# Design review: a minibinder against a HEAT repeat protein

The target was a HEAT repeat domain-containing protein from Gammaproteobacteria.

Target sequence: MIDDLDESSSILRLLVADSLKRWTDNALLGLLSEQDAIVRTAAARELQMRGGRDIFEKVQHLSGNENPETREIAAFILGQIGTPKMPFKDESLPTLLSLADDEDAGVRSATAAAFCHLCYESMPLNVEKCLIKLCSDSNESVRACAAYALGNSSGGKEVRILLEKLLAQEGVGEYAELGLEILEAKKNK

Starting binder sequence: SMLDKKMLEARVRDAVFLRLVKGEKKREFIFEPLNLHVVATKEGEIITVEIKDKDSGEVLISVSFHEDDEEEGLHEVNSLIEAQL

Structure prediction before any mutation:
Amino acid sequence: MIDDLDESSSILRLLVADSLKRWTDNALLGLLSEQDAIVRTAAARELQMRGGRDIFEKVQHLSGNENPETREIAAFILGQIGTPKMPFKDESLPTLLSLADDEDAGVRSATAAAFCHLCYESMPLNVEKCLIKLCSDSNESVRACAAYALGNSSGGKEVRILLEKLLAQEGVGEYAELGLEILEAKKNK
Amino acid sequence: SMLDKKMLEARVRDAVFLRLVKGEKKREFIFEPLNLHVVATKEGEIITVEIKDKDSGEVLISVSFHEDDEEEGLHEVNSLIEAQL
């Protein structure tokens, strides 16, 4: 039995990523609705790397798409577009705050992850409040991602009490513990 | 999943930026959603991030960079996570 299938898949993924560097922004945007996850992920990565006003505005428009998978990938891109400079952070926040109330749990969890990346250096209070609310979400992944993301928050008493309560919650407690560790690491330096 | 990859990237960033750059020599963790064992080490001024299959120990990703180049180093790790995992 040959174990090369996993390495062959990795090579294929690298070739896809390299090929997409030559594609136009509009063609890449069209790939975000592709059924193949390798293609969607590679296109999303390339778009967030390119950045720029035109890509940002088109991705922000996709956050209102009828397809939740498209809204989800828009949230992931908005969280990292133009990294590390993230020139659209302030413009992305209202859109992400709206997506935090999305009907789809995948969109809400992607939004929490986007806040975790986008607000790594500093987190506005309205984002912190949004993440506190998401810690009571019906979906476990949303609660876990929000708990982790609160590690980048102000670390005030309300956040710490919330994270301590979440420690007992199966599937979420590990992420709440990590959030508390992040708060402590950032406080000490 | 794409969510799993983004959370893995966040945890690697924190291991490097919040731990190794601040003086720790090693940070490791198990990332269950993708069945990975992540080991970040600092030897002198060189940081190495290894991402391995938890069960086999096979090294899937290995990136080394100077501690002053952490942003570029983490960018490369993230690119490999997206491309290979």

All structures, and the effect of every sequence change, were inferred by computation rather than measured.

## The binder's sheet, first helix and C terminus

Trial 1, E50D, was strongly disfavored by the calculation, leaving the starting design as the incumbent. Binder Glu50, on the third strand, had no stable contact with the target, yet with the shorter aspartate the binder could not be placed reliably. The contacts did not explain this loss.

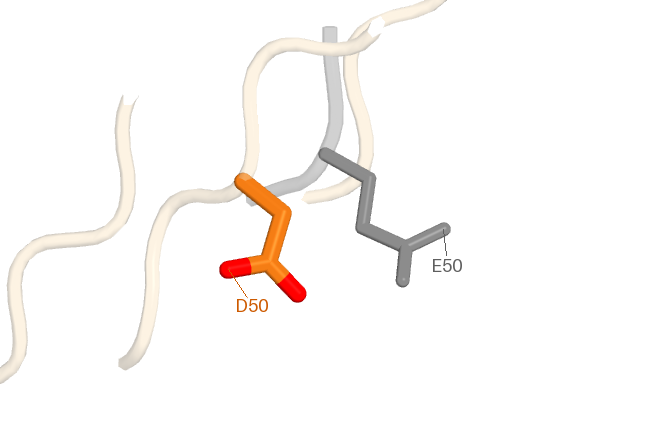
The E50D site, with the old side chain gray and the new one orange; target residues, blue in the close-ups, are too distant to appear here. Dashes in these pictures mark polar contacts in a single prediction; only those that persist from model to model count as bonds in the text.

In trial 2, M2I, predicted affinity fell steeply. Binder Met2, at the start of the first helix, had rested against target Thr41, Ile73 and Phe76, whereas the variant had no dependable binding mode. Isoleucine is also hydrophobic, but it branches near the backbone and may have lacked the flexible reach of methionine.

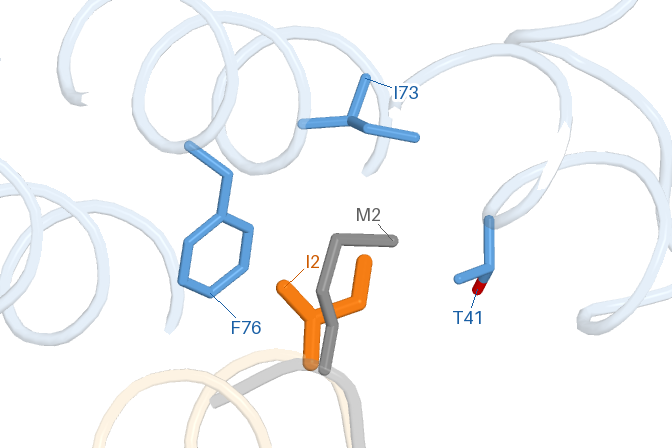
M2I, with the variant laid onto the earlier design's pose beside target Thr41, Ile73 and Phe76.

Trial 3, R13V, was predicted to weaken binding greatly. Binder Arg13, in the first helix, had lain against target Tyr120. Valine kept that contact and added target Thr83, but the binder shifted. Its Asp4 gained a hydrogen bond to target Tyr175, its Glu9 formed a salt bridge with target Arg45, and its Arg11 moved from target Leu178 to Ile182. Meanwhile binder Asp14 lost its hydrogen bond to target Tyr148 and its contact with Ile182. The new interactions apparently did not make up for the disrupted ones.

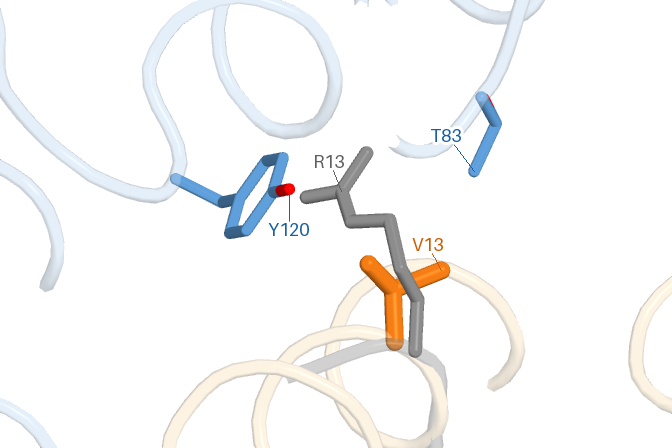
R13V, with the old binder laid onto the new pose near target Thr83 and Tyr120.

The calculation heavily disfavored F31I in trial 4. Binder Phe31, on the first strand, only grazed target Tyr175, but replacing it left the binder's position uncertain. So faint a contact hardly explains the result; the ring may have supported the binder's own fold.

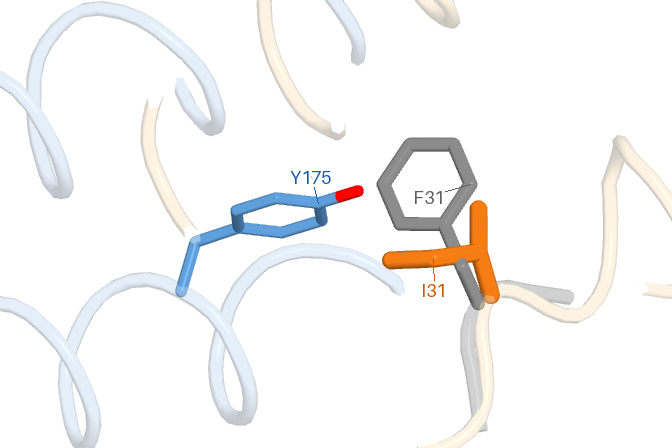
F31I, with the variant laid onto the earlier design's pose near target Tyr175.

Trial 5, L85W, was predicted to destabilize the complex markedly. At the binder's C terminus, leucine and tryptophan alike just brushed target Arg13, so the larger ring added no real packing. Elsewhere, the backbone hydrogen bond between binder Lys6 and target His117 disappeared, although that alone was not a clear cause.

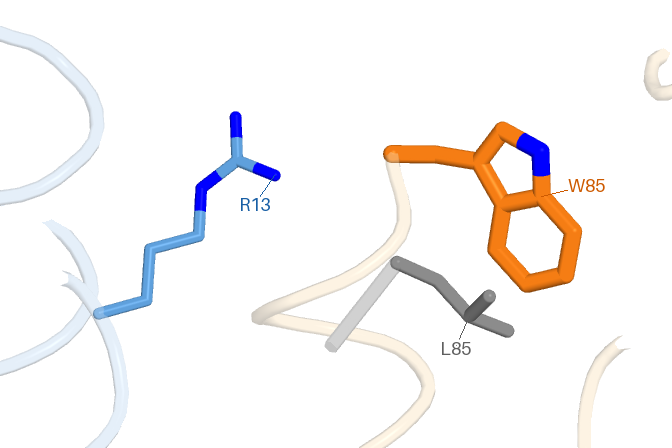
L85W beside target Arg13.

## The binder's helices across the target's central face

With L3I in trial 6, predicted affinity dropped far below that of the incumbent, still the starting design. Binder Leu3, in the first helix, had nestled among target Phe76, Ser109 and Cys145, and the variant could not be positioned with confidence. Since the two side chains are isomers, the site seemed sensitive to shape as well as hydrophobicity.

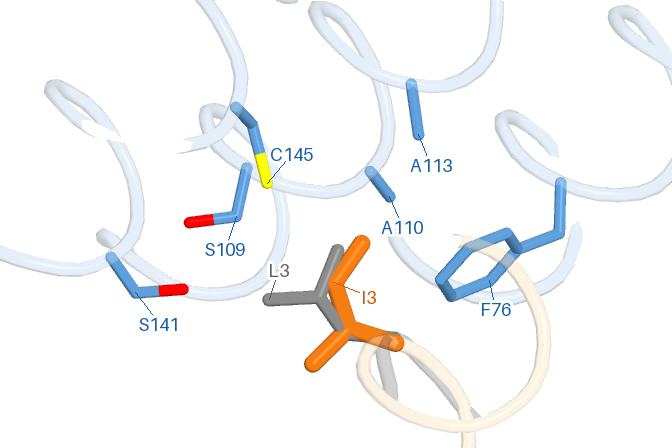
L3I among target Phe76, Ser109, Ala110, Ala113, Ser141 and Cys145.

Trial 7, K6H, was strongly disfavored by the calculation. Binder Lys6, a turn further along the helix, had lain against target Phe76 and Gln80, with a hydrogen bond to Gln80 and a backbone hydrogen bond to His117. No reliable complex emerged with histidine, whose rigid ring may have fitted poorly where a slender chain had passed.

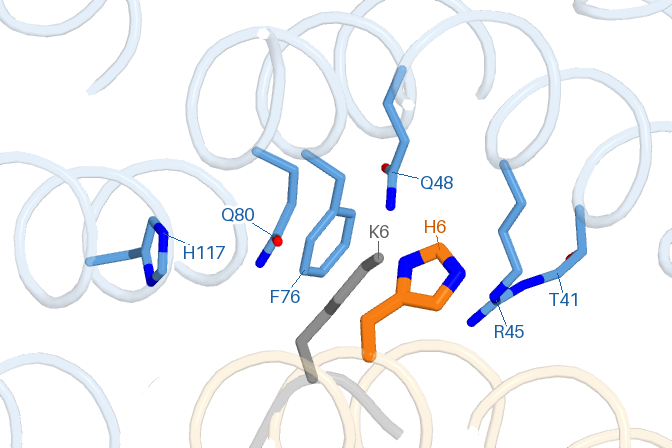
K6H with nearby target residues, including Phe76, Gln80 and His117.

In trial 8, H75F was predicted to weaken binding severely. Binder His75, on the second helix, made only glancing contact with target Arg45 and Met49, and phenylalanine left the binding mode unresolved. Histidine's polarity may have mattered, but the contacts offered no firm explanation.

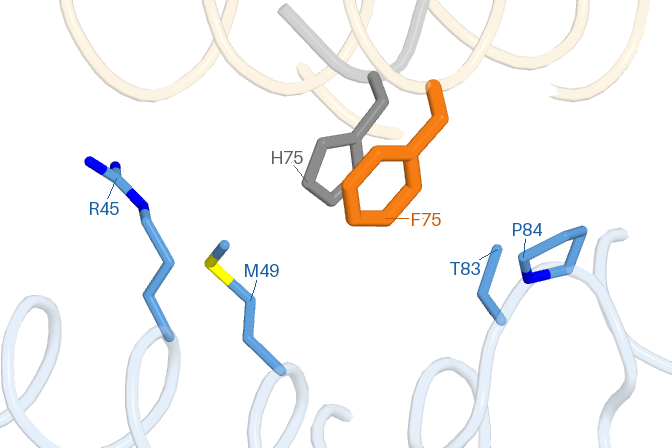
H75F near target Arg45, Met49, Thr83 and Pro84.

Predicted affinity fell sharply with D14I in trial 9. Binder Asp14, midway along the first helix, had hydrogen-bonded to target Tyr148 and touched Ile182; the variant had no trustworthy placement. An isoleucine side chain cannot form that bond, which suggests that a polar partner for the tyrosine was worth more than extra hydrophobic surface.

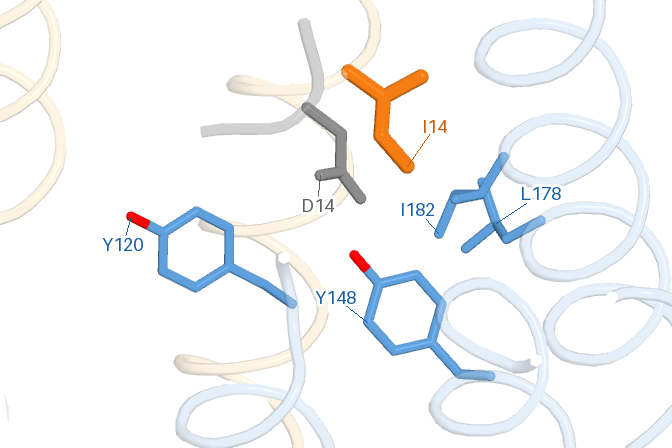
D14I with target Tyr120, Tyr148, Leu178 and Ile182.

Trial 10, M7L, was predicted to destabilize the complex greatly. Binder Met7, also in the first helix, had sat against target Cys145 and Tyr148. With leucine the arrangement of the chains became uncertain, perhaps because a shorter, forked side chain could not follow the same surface.

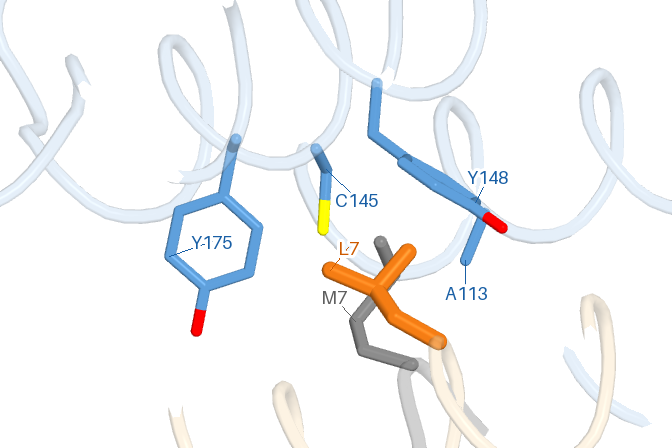
M7L facing target Ala113, Cys145, Tyr148 and Tyr175.

The calculation disfavored L3V by a wide margin in trial 11. The binder's new valine still met target Phe76 and Ser109 but no longer reached Cys145. A backbone hydrogen bond gained between binder Ala10 and target Tyr148 did not rescue it. Leucine's length probably helped it span this patch.

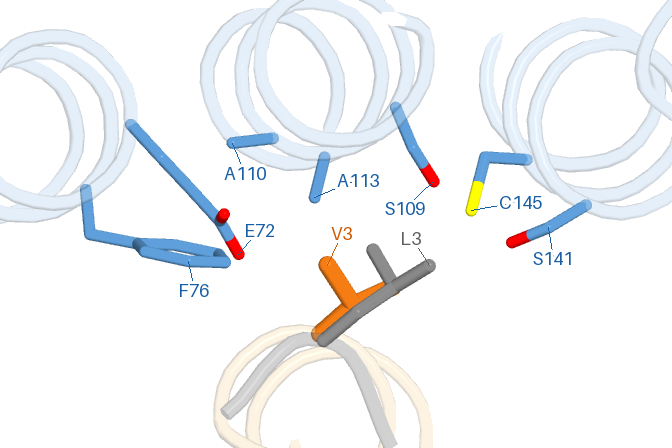
L3V with surrounding target residues, including Phe76, Ser109 and Cys145.

Trial 12, L3N, brought a large fall in predicted affinity. Binder Leu3's packing against target Phe76, Ser109 and Cys145 gave way to a complex too uncertain to interpret. Asparagine roughly resembles leucine in outline, but its amide is costly to bury without partners. Together, the three substitutions suggested that this position needed leucine's shape, reach and nonpolar character.

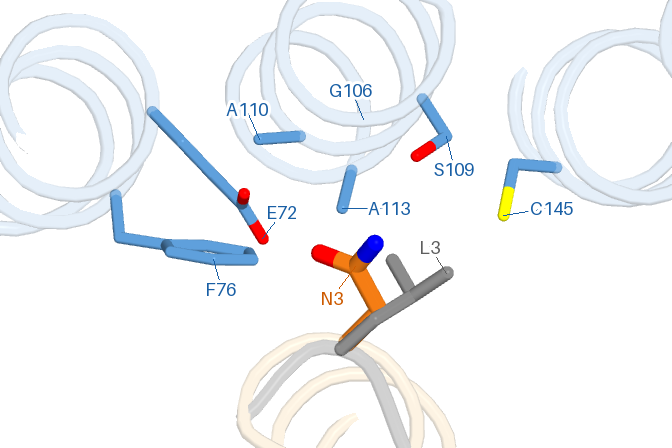
L3N, with the variant laid onto the earlier design's pose near target Phe76, Ser109 and Cys145.

## Along the first helix, from its far end back to Lys6

In trial 13, L20A was predicted to strengthen binding, and the variant became the incumbent. Neither leucine nor alanine at this position, late in the binder's first helix, made lasting contact with the target. The differences lay elsewhere: binder Phe17 moved from target Tyr120 to Ala185 and Lys186, and binder Ala10 gained a backbone hydrogen bond to target Tyr148. Binder Leu18 lost contact with target Ala185, and binder Lys6 lost its backbone bond to target His117. The effect was presumably indirect, with the small, helix-friendly alanine letting the helix settle differently.

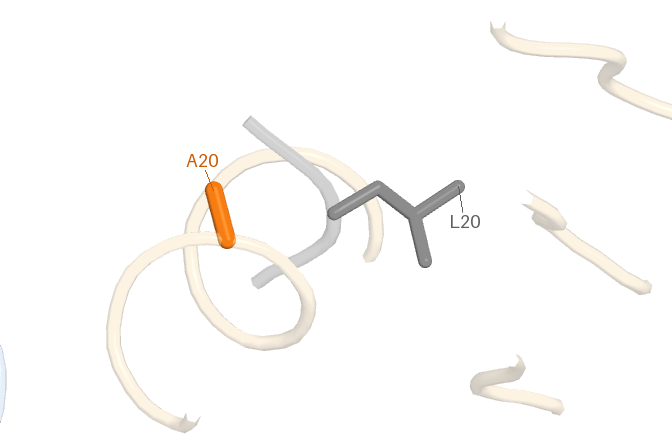
The L20A site, with no target residue near enough to be drawn.

Trial 14 added F17E to the L20A incumbent, and predicted affinity fell, so the edit was dropped. Binder Phe17 had leaned on target Ala185, Lys186 and Lys189. Glutamate instead lay against target Tyr120 and hydrogen-bonded to it, forming no salt bridge with those lysines. Their hydrocarbon stems, together with the alanine, may have served better as a surface for a nonpolar ring.

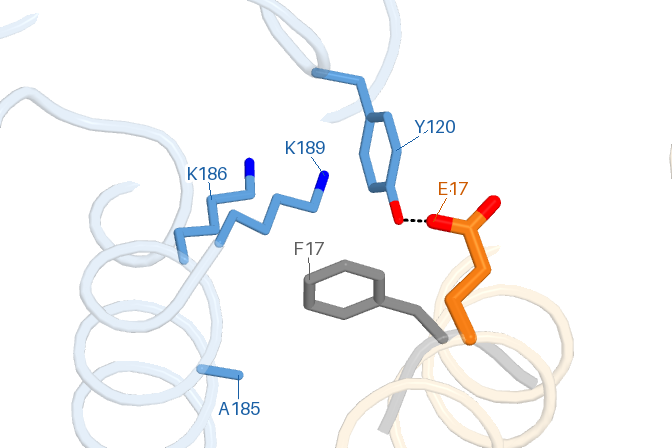
F17E with target Tyr120, Ala185, Lys186 and Lys189.

R13K, in trial 15, left predicted affinity essentially unchanged and was not carried forward. In the incumbent, binder Arg13 hydrogen-bonded to target His117 and rested on Tyr120. Lysine kept only the Tyr120 contact, while binder Lys6 came near the like charge of target Arg45. Set beside R13V, this suggested that a long, positively charged side chain mattered more than that particular hydrogen bond.

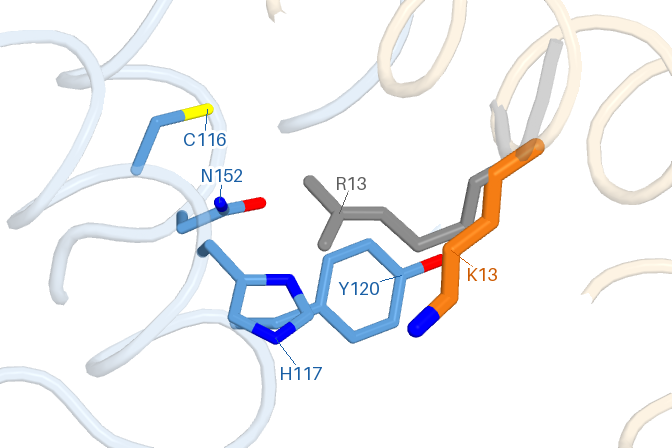
R13K near target Cys116, His117, Tyr120 and Asn152.

Trial 16, K6S, was favored by the calculation over the L20A incumbent and was kept. Binder Lys6 had been lying against target Phe76 and Gln80. Serine retained the Phe76 contact, restored the backbone hydrogen bond to target His117 and added a side-chain bond to the same residue. Binder Met7 also gained contact with target Ala113, and binder Glu9 hydrogen-bonded to target Gln80. A small hydroxyl-bearing residue may have allowed a closer fit than lysine, and one that histidine's ring could not achieve.

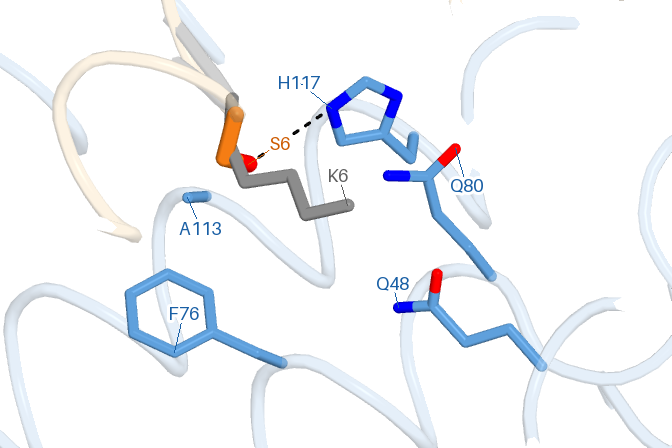
K6S among target Gln48, Phe76, Gln80, Ala113 and His117.

## The interface as a whole

The best design was L20A+K6S, with predicted affinity far above that of the start.

Final binder sequence: SMLDKSMLEARVRDAVFLRAVKGEKKREFIFEPLNLHVVATKEGEIITVEIKDKDSGEVLISVSFHEDDEEEGLHEVNSLIEAQL

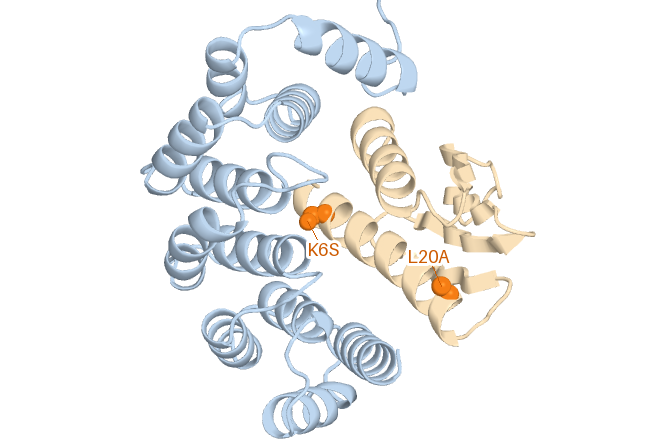
The whole final complex, with the target pale blue, the binder pale orange and the side chains changed by L20A+K6S as orange spheres.

The predictions favored an interface carried mainly by the binder's first helix. Near its start, they preferred hydrophobic side chains of particular shapes: Met2 against target Phe76, Leu3 across target Phe76, Ser109 and Cys145, and Met7 against target Ala113, Cys145 and Tyr148. Among these, a small polar serine at binder position 6 suited target His117.

Further along the binder, they favored arginine or lysine at position 13 against target Tyr120, aspartate at 14 to bond with target Tyr148, phenylalanine at 17 beside target Ala185 and Lys186, and alanine over leucine at 20. The final model also had salt bridges from binder Arg11 to target Glu174, binder Lys22 and Arg27 to target Glu181, and binder Glu71 to target Lys85, though no trial tested them.

The calculation argued against the branched replacements tried at binder positions 2, 3, 7, 13 and 14, and against asparagine at 3, histidine at 6 and glutamate at 17. Nor did it treat peripheral residues as safe to change: binder Phe31, Glu50, His75 and Leu85 had little or no target contact in the starting design, yet the one edit tried at each was predicted to weaken binding greatly.